Biochemist: The target is a TetR/AcrR family transcriptional regulator C-terminal domain-containing protein from Streptomyces prunicolor: MADDLGVDRKAINHHVRDLATLLRLAALDAFAEGSDGYSIGADATWQDAVRAYAHALVEGMIAAADFSEHLRPDAALITKFVGPTEGLVGRLYDAGFTDEETVRTLAMLSNLCIAHGRDVVYVTGGGAPPRPAMLREGLAAAPPETHPNLARLAAAGIDTYDRAQLDLSIETLIAGTQALRPAING

Our starting minibinder is: LRRKFKKLDRLFKIFERLYRVAKRRYEEEVPAGDDDGDEDAKEYFEYMLDLVNEFYEEEKEEILDD

A model of the two together, with the target as the first chain:
Amino acid sequence: MADDLGVDRKAINHHVRDLATLLRLAALDAFAEGSDGYSIGADATWQDAVRAYAHALVEGMIAAADFSEHLRPDAALITKFVGPTEGLVGRLYDAGFTDEETVRTLAMLSNLCIAHGRDVVYVTGGGAPPRPAMLREGLAAAPPETHPNLARLAAAGIDTYDRAQLDLSIETLIAGTQALRPAING
Amino acid sequence: LRRKFKKLDRLFKIFERLYRVAKRRYEEEVPAGDDDGDEDAKEYFEYMLDLVNEFYEEEKEEILDD
Repeated sequence: MADDLGVDRKAINHHVRDLATLLRLAALDAFAEGSDGYSIGADATWQDAVRAYAHALVEGMIAAADFSEHLRPDAALITKFVGPTEGLVGRLYDAGFTDEETVRTLAMLSNLCIAHGRDVVYVTGGGAPPRPAMLREGLAAAPPETHPNLARLAAAGIDTYDRAQLDLSIETLIAGTQALRPAING
Repeated sequence: LRRKFKKLDRLFKIFERLYRVAKRRYEEEVPAGDDDGDEDAKEYFEYMLDLVNEFYEEEKEEILDD
């Protein structure tokens, strides 16, 4: 009796762990396939490398959307994106970035891309309504004159889950980085 | 119904990817030439396929119940 119950519990736990492993591997496989388009030319500027890196990372996340709950920032994921990251770091160093500037730029760029990719995946996967729709729902309990600036934005219904939003974020990062680095301004 | 077909098409692509990664994992865990007549290798392969099939059937039922 006890052995039968123990075997049943062990089999159930093994089954769940093995399925989660397969879903994790599928997430990594989809990410790698989606990010495989990364390429920069031999004459690419650091700005070109930032753009290529960001698009490859976001495209990888979107390609893994069906498995997004299993995509974790760990050694296996880092291994899938080491090539693009090495290329970007090299171009930043060639442009005169210090170690500190390089790591902080990479962290800022990664956070921006991951947040954008997660937004797209959540909306596309039905996990959350788009921000304009959420805002309209949140405002519906009050007269429009109560929150006139938010009501105006909600009515505008601007899509921030598209390529234009990502490109705005990337170009803002580039422009801000140039403004804060004396060597780039010169 | 058309929305359900789109979801089923997407599920089919998910299934194909799960099968591909399960097959790759099997090939990494079972050396070439050792899987002919090997009952443990056969059981492992069938177990991996059962995991993928069970996932597919559960997700399909959720789509059809929607």

Where do they meet?

Structural biologist: Two binder helices cover a largely helical target site. Its hydrophobic centre includes Leu19, Leu22, Leu23, Leu25 and Ala26. His15 and Asp18 lie to one side, and Asp29, Glu33 and the loop residues Asp66 and Phe67 to the other. All structures and binding effects here are computed, not measured.

Biochemist: Binder Ile14, in the first helix, rests on target Asp66 and Phe67; Leu51, in the second, on His15, Asp18 and Leu22. Is the binder improved by I14M/L51I?

Structural biologist: The predictions say so, and this becomes the working design. Both positions keep their partners, Ile51 adds target Leu19, and binder Leu18 reaches target Ala26. Hydrophobic packing probably improves, though neither substitution is tested alone.

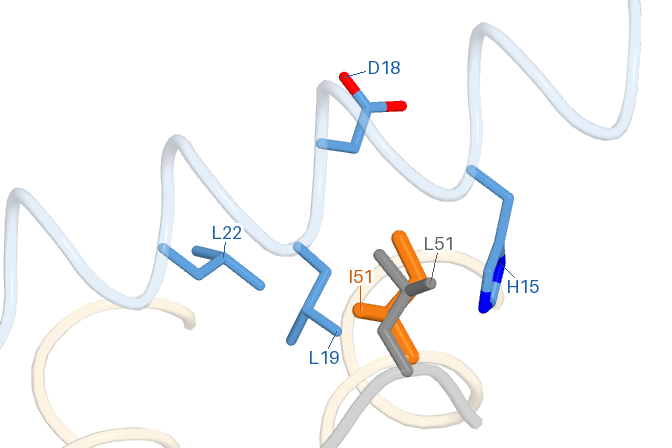
L51I beside target His15, Asp18, Leu19 and Leu22, with the old side chain gray, the new orange and target residues blue. These views use one predicted model apiece and draw its polar contacts as dashes; the text goes by what most predictions agree on, which may be fewer bonds.

Biochemist: Binder Arg10 forms a salt bridge with target Asp66, beside Met14's loop contact, while Ile51 meets the leucines. Is R10Y/M14Y/I51K worse than the working design?

Structural biologist: Yes, far worse, with no reliable complex predicted. Burying lysine among leucines could be costly, and tyrosine cannot replace a salt bridge.

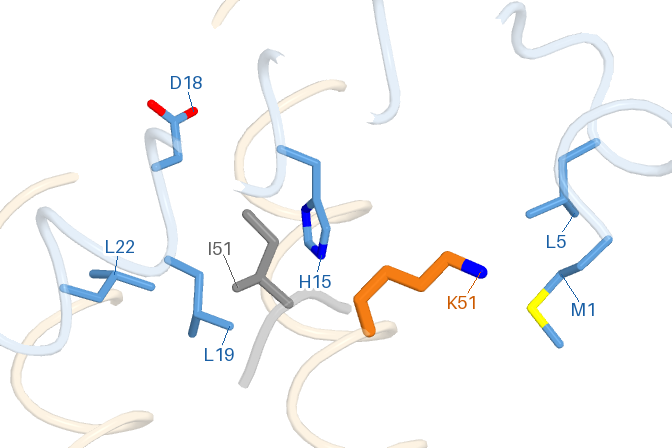
I51K with target His15, Asp18, Leu19 and Leu22.

Biochemist: Binder Arg17 pairs with target Asp29 and Glu33 and lies against Ala26, Ala30 and Phe67. Val21 covers Leu25, Ala26 and Asp29. Does R17I/V21R/I51T, which also alters Ile51's leucine contact, damage the interface?

Structural biologist: Yes, predicted binding suffers greatly, and no convincing arrangement emerges. Plausibly, the variant removes a well-placed charge while crowding another into a hydrophobic spot.

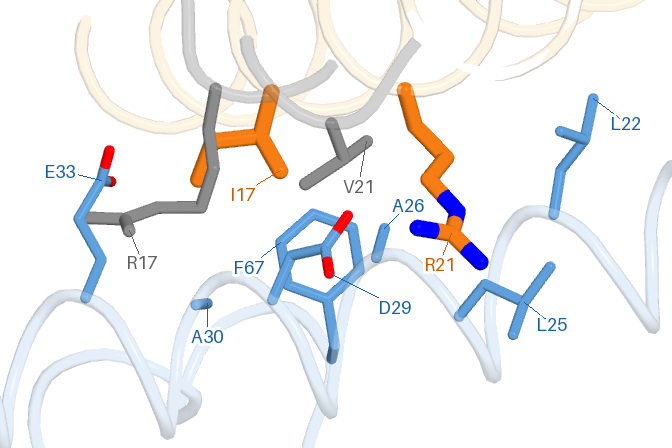
R17I/V21R near target Leu25, Ala26, Asp29, Glu33 and Phe67.

Biochemist: Binder Tyr47, in the second helix, packs against and hydrogen-bonds to target Asp18. Would changing it and loop-facing Met14, with M14H/Y47K, mature affinity?

Structural biologist: No, predicted affinity falls sharply, and the binder's placement becomes uncertain. Histidine may suit target Phe67 poorly, and lysine lacks tyrosine's ring.

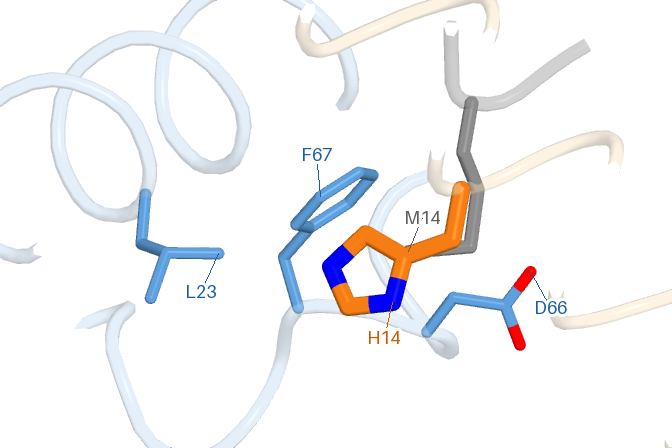
M14H near target Leu23, Asp66 and Phe67.

Biochemist: Binder Arg20 bridges to target Asp29 and Glu33. How does R20F/Y47E, again replacing Asp18's partner, affect recognition?

Structural biologist: Modelled recognition suffers. Phe20 only grazes target Asp29, Glu47 only grazes His15, and binder Glu54 loses its hydrogen bond to His15. The salt bridges go, and Asp18 may repel the new glutamate.

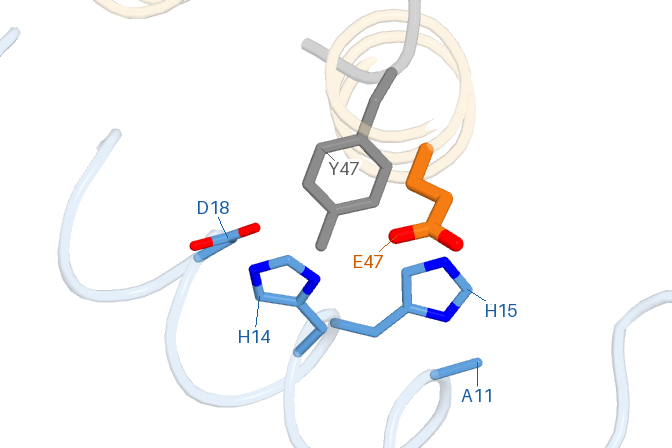
Y47E near target His14, His15 and Asp18.

Biochemist: Binder Arg25 brushes target Thr21 and Leu25, while Val21 and Ile51 cover the hydrophobic centre. Is binding better after V21M/R25I/I51A, or not?

Structural biologist: It is predicted to be worse. Met21 keeps valine's partners and Ile25 meets target Leu25, but Ala51 scarcely reaches Leu19. Alanine may leave a gap, although several contacts elsewhere disappear too.

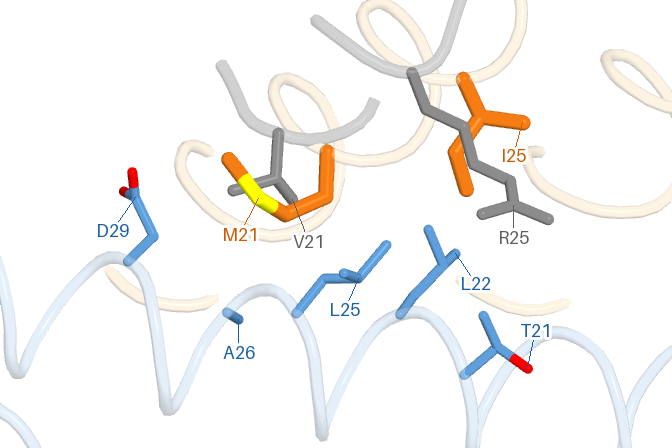
V21M/R25I near target Leu25, Ala26 and Asp29.

Biochemist: Binder Ala22 skims target Leu22, Glu54 hydrogen-bonds to His15, and Arg17 holds Asp29 and Glu33. Does R17S/A22L/E54Y improve the binder?

Structural biologist: Apparently not; it is predicted to be much worse, without a dependable bound structure. Serine lacks arginine's reach and charge, and leucine might crowd the interface.

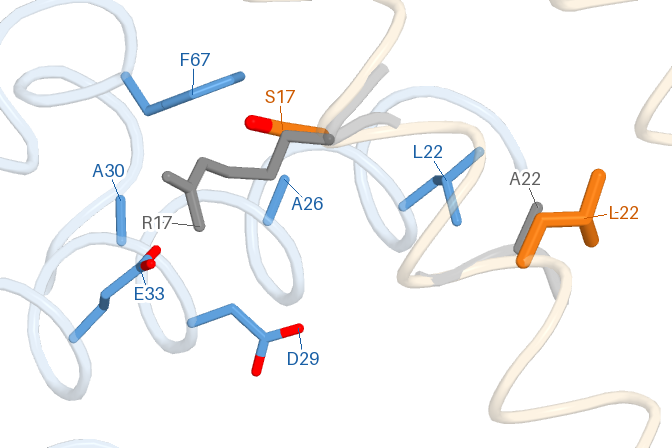
R17S/A22L near target Leu22, Asp29, Glu33 and Phe67.

Biochemist: Take binder Arg10 on target Asp66, Arg25 near Leu25 and Tyr47 on Asp18. Is R10M/R25L/Y47R worse?

Structural biologist: Yes, much worse in the model. Met10 and Leu25 hardly meet the target, and Arg47 finds no stable partner. An opposite charge alone seems insufficient to engage target Asp18.

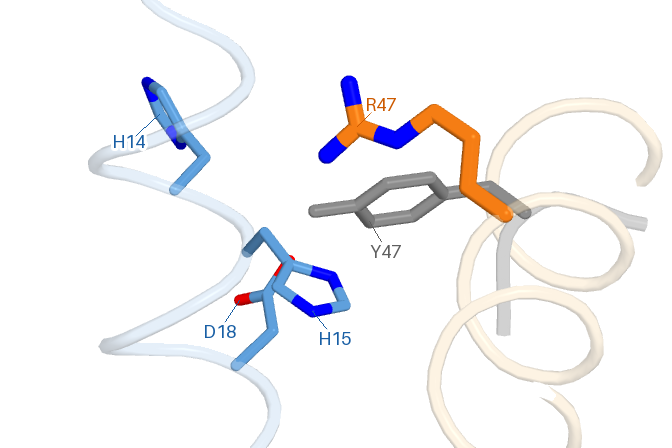
Y47R near target His14, His15 and Asp18.

Biochemist: Binder Lys13 and Tyr19, in the first helix, have no lasting target contacts, whereas Arg10 pairs with Asp66. Does R10K/K13R/Y19K damage the interface?

Structural biologist: No, it likely benefits predicted binding, and becomes the working design. Arg13 takes over the salt bridge to target Asp66, Lys10 still packs there, and Lys19 makes no steady contact. Binder Arg25 settles against target Leu25, while Met14 loses Asp66 and Phe55 loses Leu23. The bridge may be better placed one helical turn along.

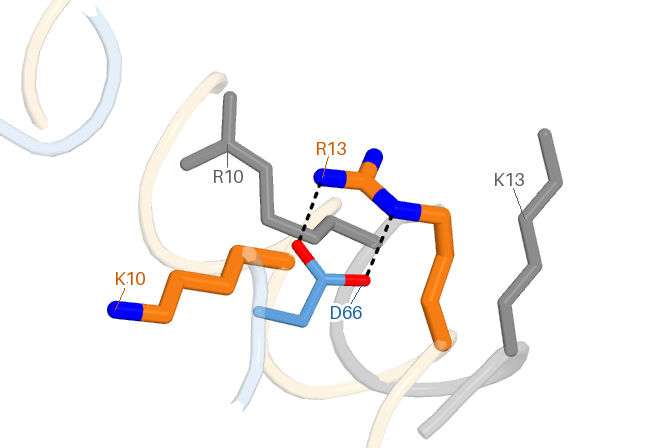
R10K/K13R beside target Asp66.

Biochemist: Binder Arg20 pairs with target Asp29 and Glu33, Glu54 now just brushes His15, and Lys60 has no partner. Would R20K/E54N/K60T mature affinity?

Structural biologist: No, predicted affinity stays about flat, so the working design stands. Lys20 retains only the Asp29 bridge, and neither Asn54 nor Thr60 engages the target. Keeping the positive charge may be enough.

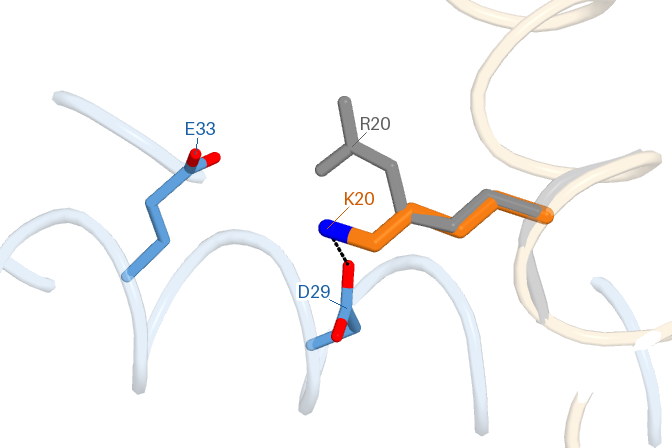
R20K with target Asp29 and Glu33.

Biochemist: Binder Phe15 has no steady target contact, and Met48 leans on target Leu22. What does F15V/R20K/M48R, revisiting Arg20's salt bridges, do to recognition?

Structural biologist: Predicted recognition improves, and all three substitutions carry forward. Lys20 bridges both target acids, Arg48 still meets Leu22, presumably through its hydrocarbon stem, and Val15 has no partner. These essentially unchanged contacts don't explain the gain.

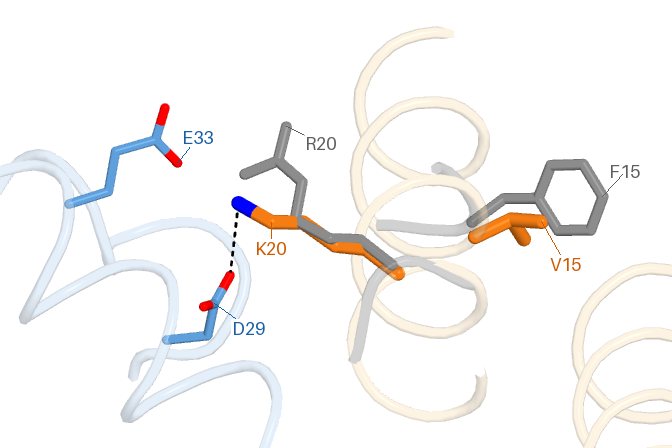
R20K/F15V with target Asp29 and Glu33.

Biochemist: Binder Phe55 rests on target Leu19, Val21 over Ala26, and Arg17 on Asp29 and Glu33. Is binding better after R17V/V21I/F55L?

Structural biologist: No, the prediction is far worse, with no trustworthy placement. Losing Arg17's salt bridges is my main suspect, though the other substitutions may contribute.

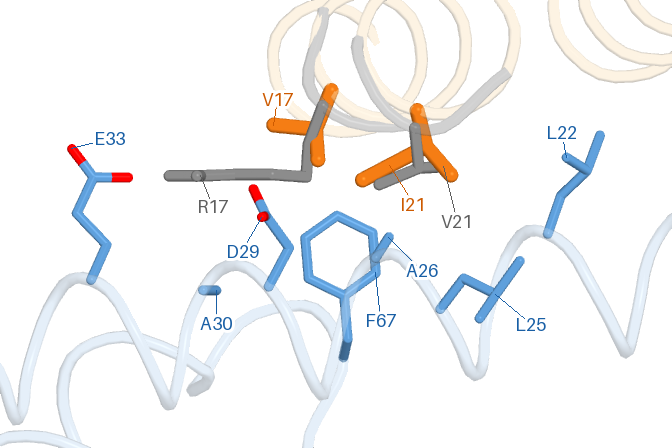
R17V/V21I near target Ala26, Asp29, Glu33 and Phe67.

Biochemist: Binder Arg25 lies against target Leu25; Val15 and the loop residue Asp35 lack partners. Is V15Y/R25E/D35L an improvement?

Structural biologist: It appears not; predicted binding hardly changes, and we keep the working design. Glu25 still meets target Leu25, while Tyr15 and Leu35 stay unengaged. Charge seems unimportant at binder position 25.

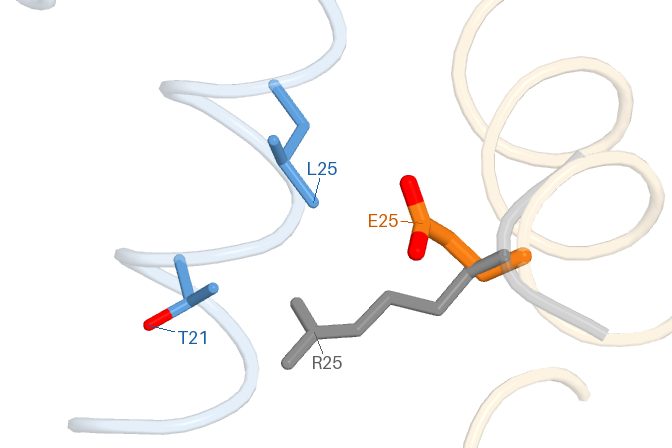
R25E near target Thr21 and Leu25.

Biochemist: Binder Ala32, in the loop, and Glu39, in the second helix, also lack partners. Is R25M/A32T/E39Q, again altering the contact with target Leu25, worse?

Structural biologist: No, it is predicted to be about equivalent, and isn't retained. Met25 preserves that contact and the others make none, suggesting a tolerant edge of the interface.

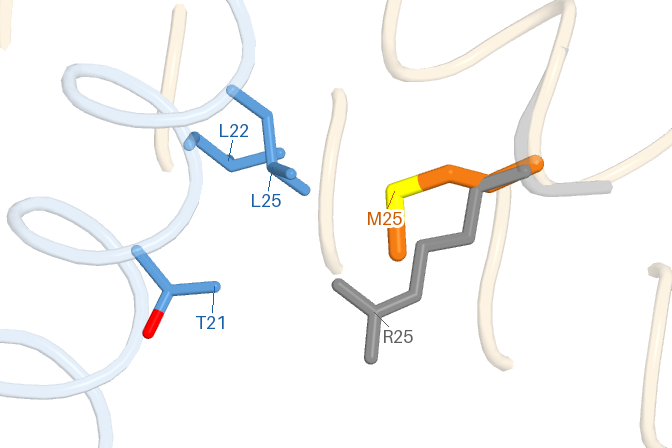
R25M near target Thr21, Leu22 and Leu25.

Biochemist: Binder Leu18 sits on target Leu22, Leu23 and Ala26, Val21 on Leu25, Ala26 and Asp29, and Ile51 on His15, Asp18 and Leu19. Does L18M/V21Y/I51M damage the interface?

Structural biologist: Yes, modelled binding suffers. Met18 trades target Ala26 for Phe67, Tyr21 trades Ala26 for Leu22, and Met51 adds Leu22. Binder Lys20 loses its Asp29 bridge. Despite the new contacts, tyrosine's bulk may disturb the close fit over Ala26.

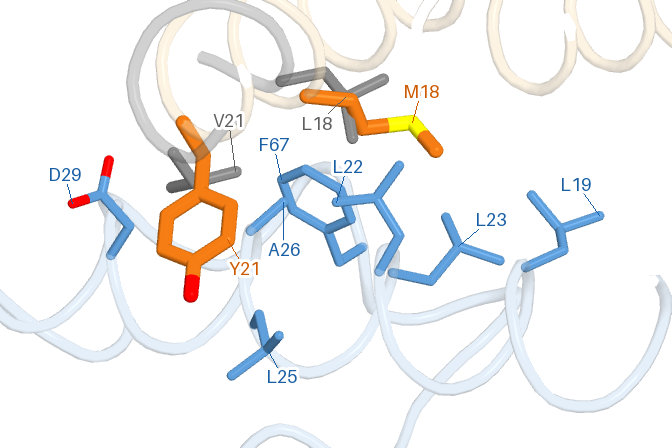
L18M/V21Y near target Leu22, Leu23, Ala26 and Phe67.

Biochemist: Binder Val21 covers target Ala26, Tyr47 holds Asp18 and Arg48 meets Leu22. Would V21I/Y47P/R48F mature affinity?

Structural biologist: No, computed affinity erodes badly. Ile21 keeps valine's partners, but Pro47 loses the target, Phe48 only skims Leu22, and binder Lys20 releases Glu33. Proline removes the hydrogen bond to Asp18 and may distort the second helix.

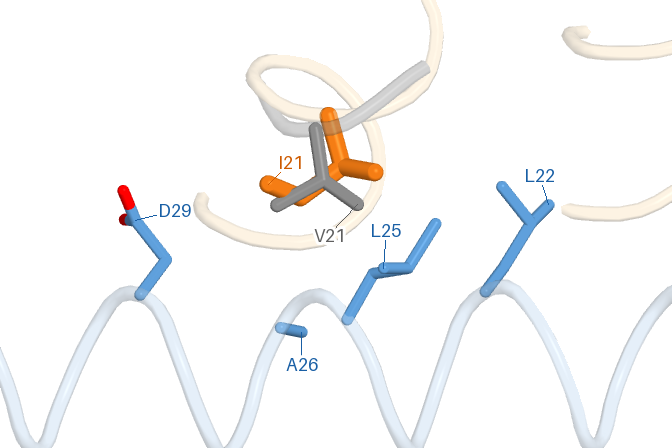
V21I with target Leu22, Leu25, Ala26 and Asp29.

Biochemist: Binder Arg17 and Val21 share target Ala26 and Asp29, and Glu54 hydrogen-bonds to His15. How does R17M/V21Q/E54L affect recognition?

Structural biologist: Predicted recognition suffers greatly. Met17 still packs against target Asp29, Ala30 and Phe67 but has no salt bridges, and Leu54 merely brushes His15. Gln21 hydrogen-bonds to Asp29 and the backbone of Leu25 and Ala26, and binder Arg24 picks up Glu33 while Lys20 loses Asp29. The new bonds apparently cannot offset the losses.

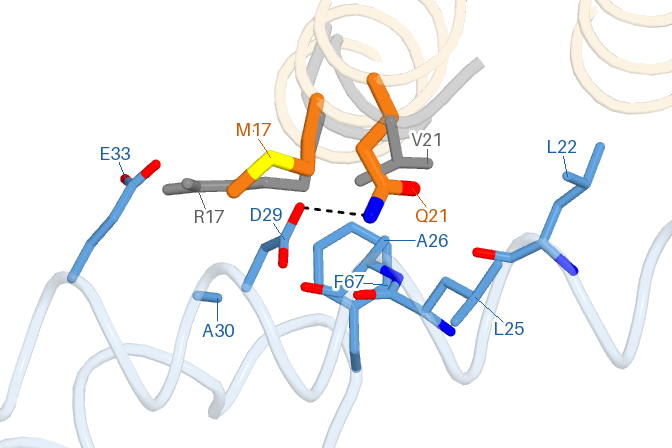
R17M/V21Q near target Leu25, Ala26, Asp29 and Glu33.

Biochemist: Which design comes out best?

Structural biologist: The one carrying I14M/L51I, R10K/K13R/Y19K and F15V/R20K/M48R. It has a confidently modelled interface and is predicted to bind far better than the start: LRRKFKKLDKLFRMVERLKKVAKRRYEEEVPAGDDDGDEDAKEYFEYRLDIVNEFYEEEKEEILDD

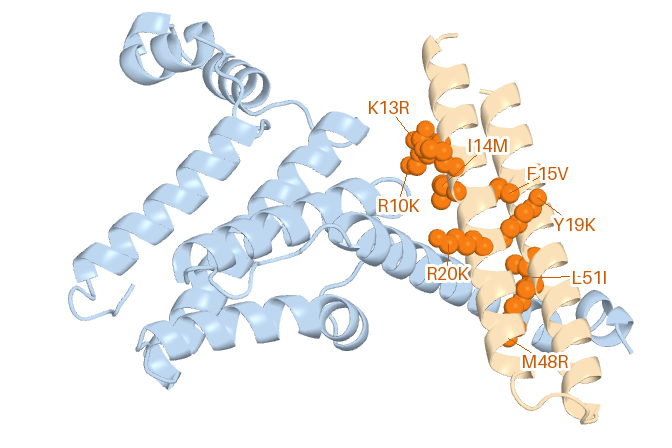
The final complex, with the target pale blue, the binder pale orange and side chains that differ from the start as orange spheres.

Biochemist: So what does this target want?

Structural biologist: The predictions favor positive side chains facing its acids: binder Arg17 and Lys20 against Asp29 and Glu33, Arg24 against Asp29, and Arg13 against Asp66. They favor close hydrophobic packing from binder Leu18, Val21, Ile51 and Phe55 over the target's leucines and Ala26, and from Met14 on Phe67. Binder Tyr47 supplies a ring and a hydrogen bond for target Asp18, while binder position 25 tolerates varied chemistry.

They disfavor replacing binder Arg17 or Tyr47, enlarging Val21, or putting a small or charged residue at position 51. Those substitutions always come with others, so individual blame remains an inference.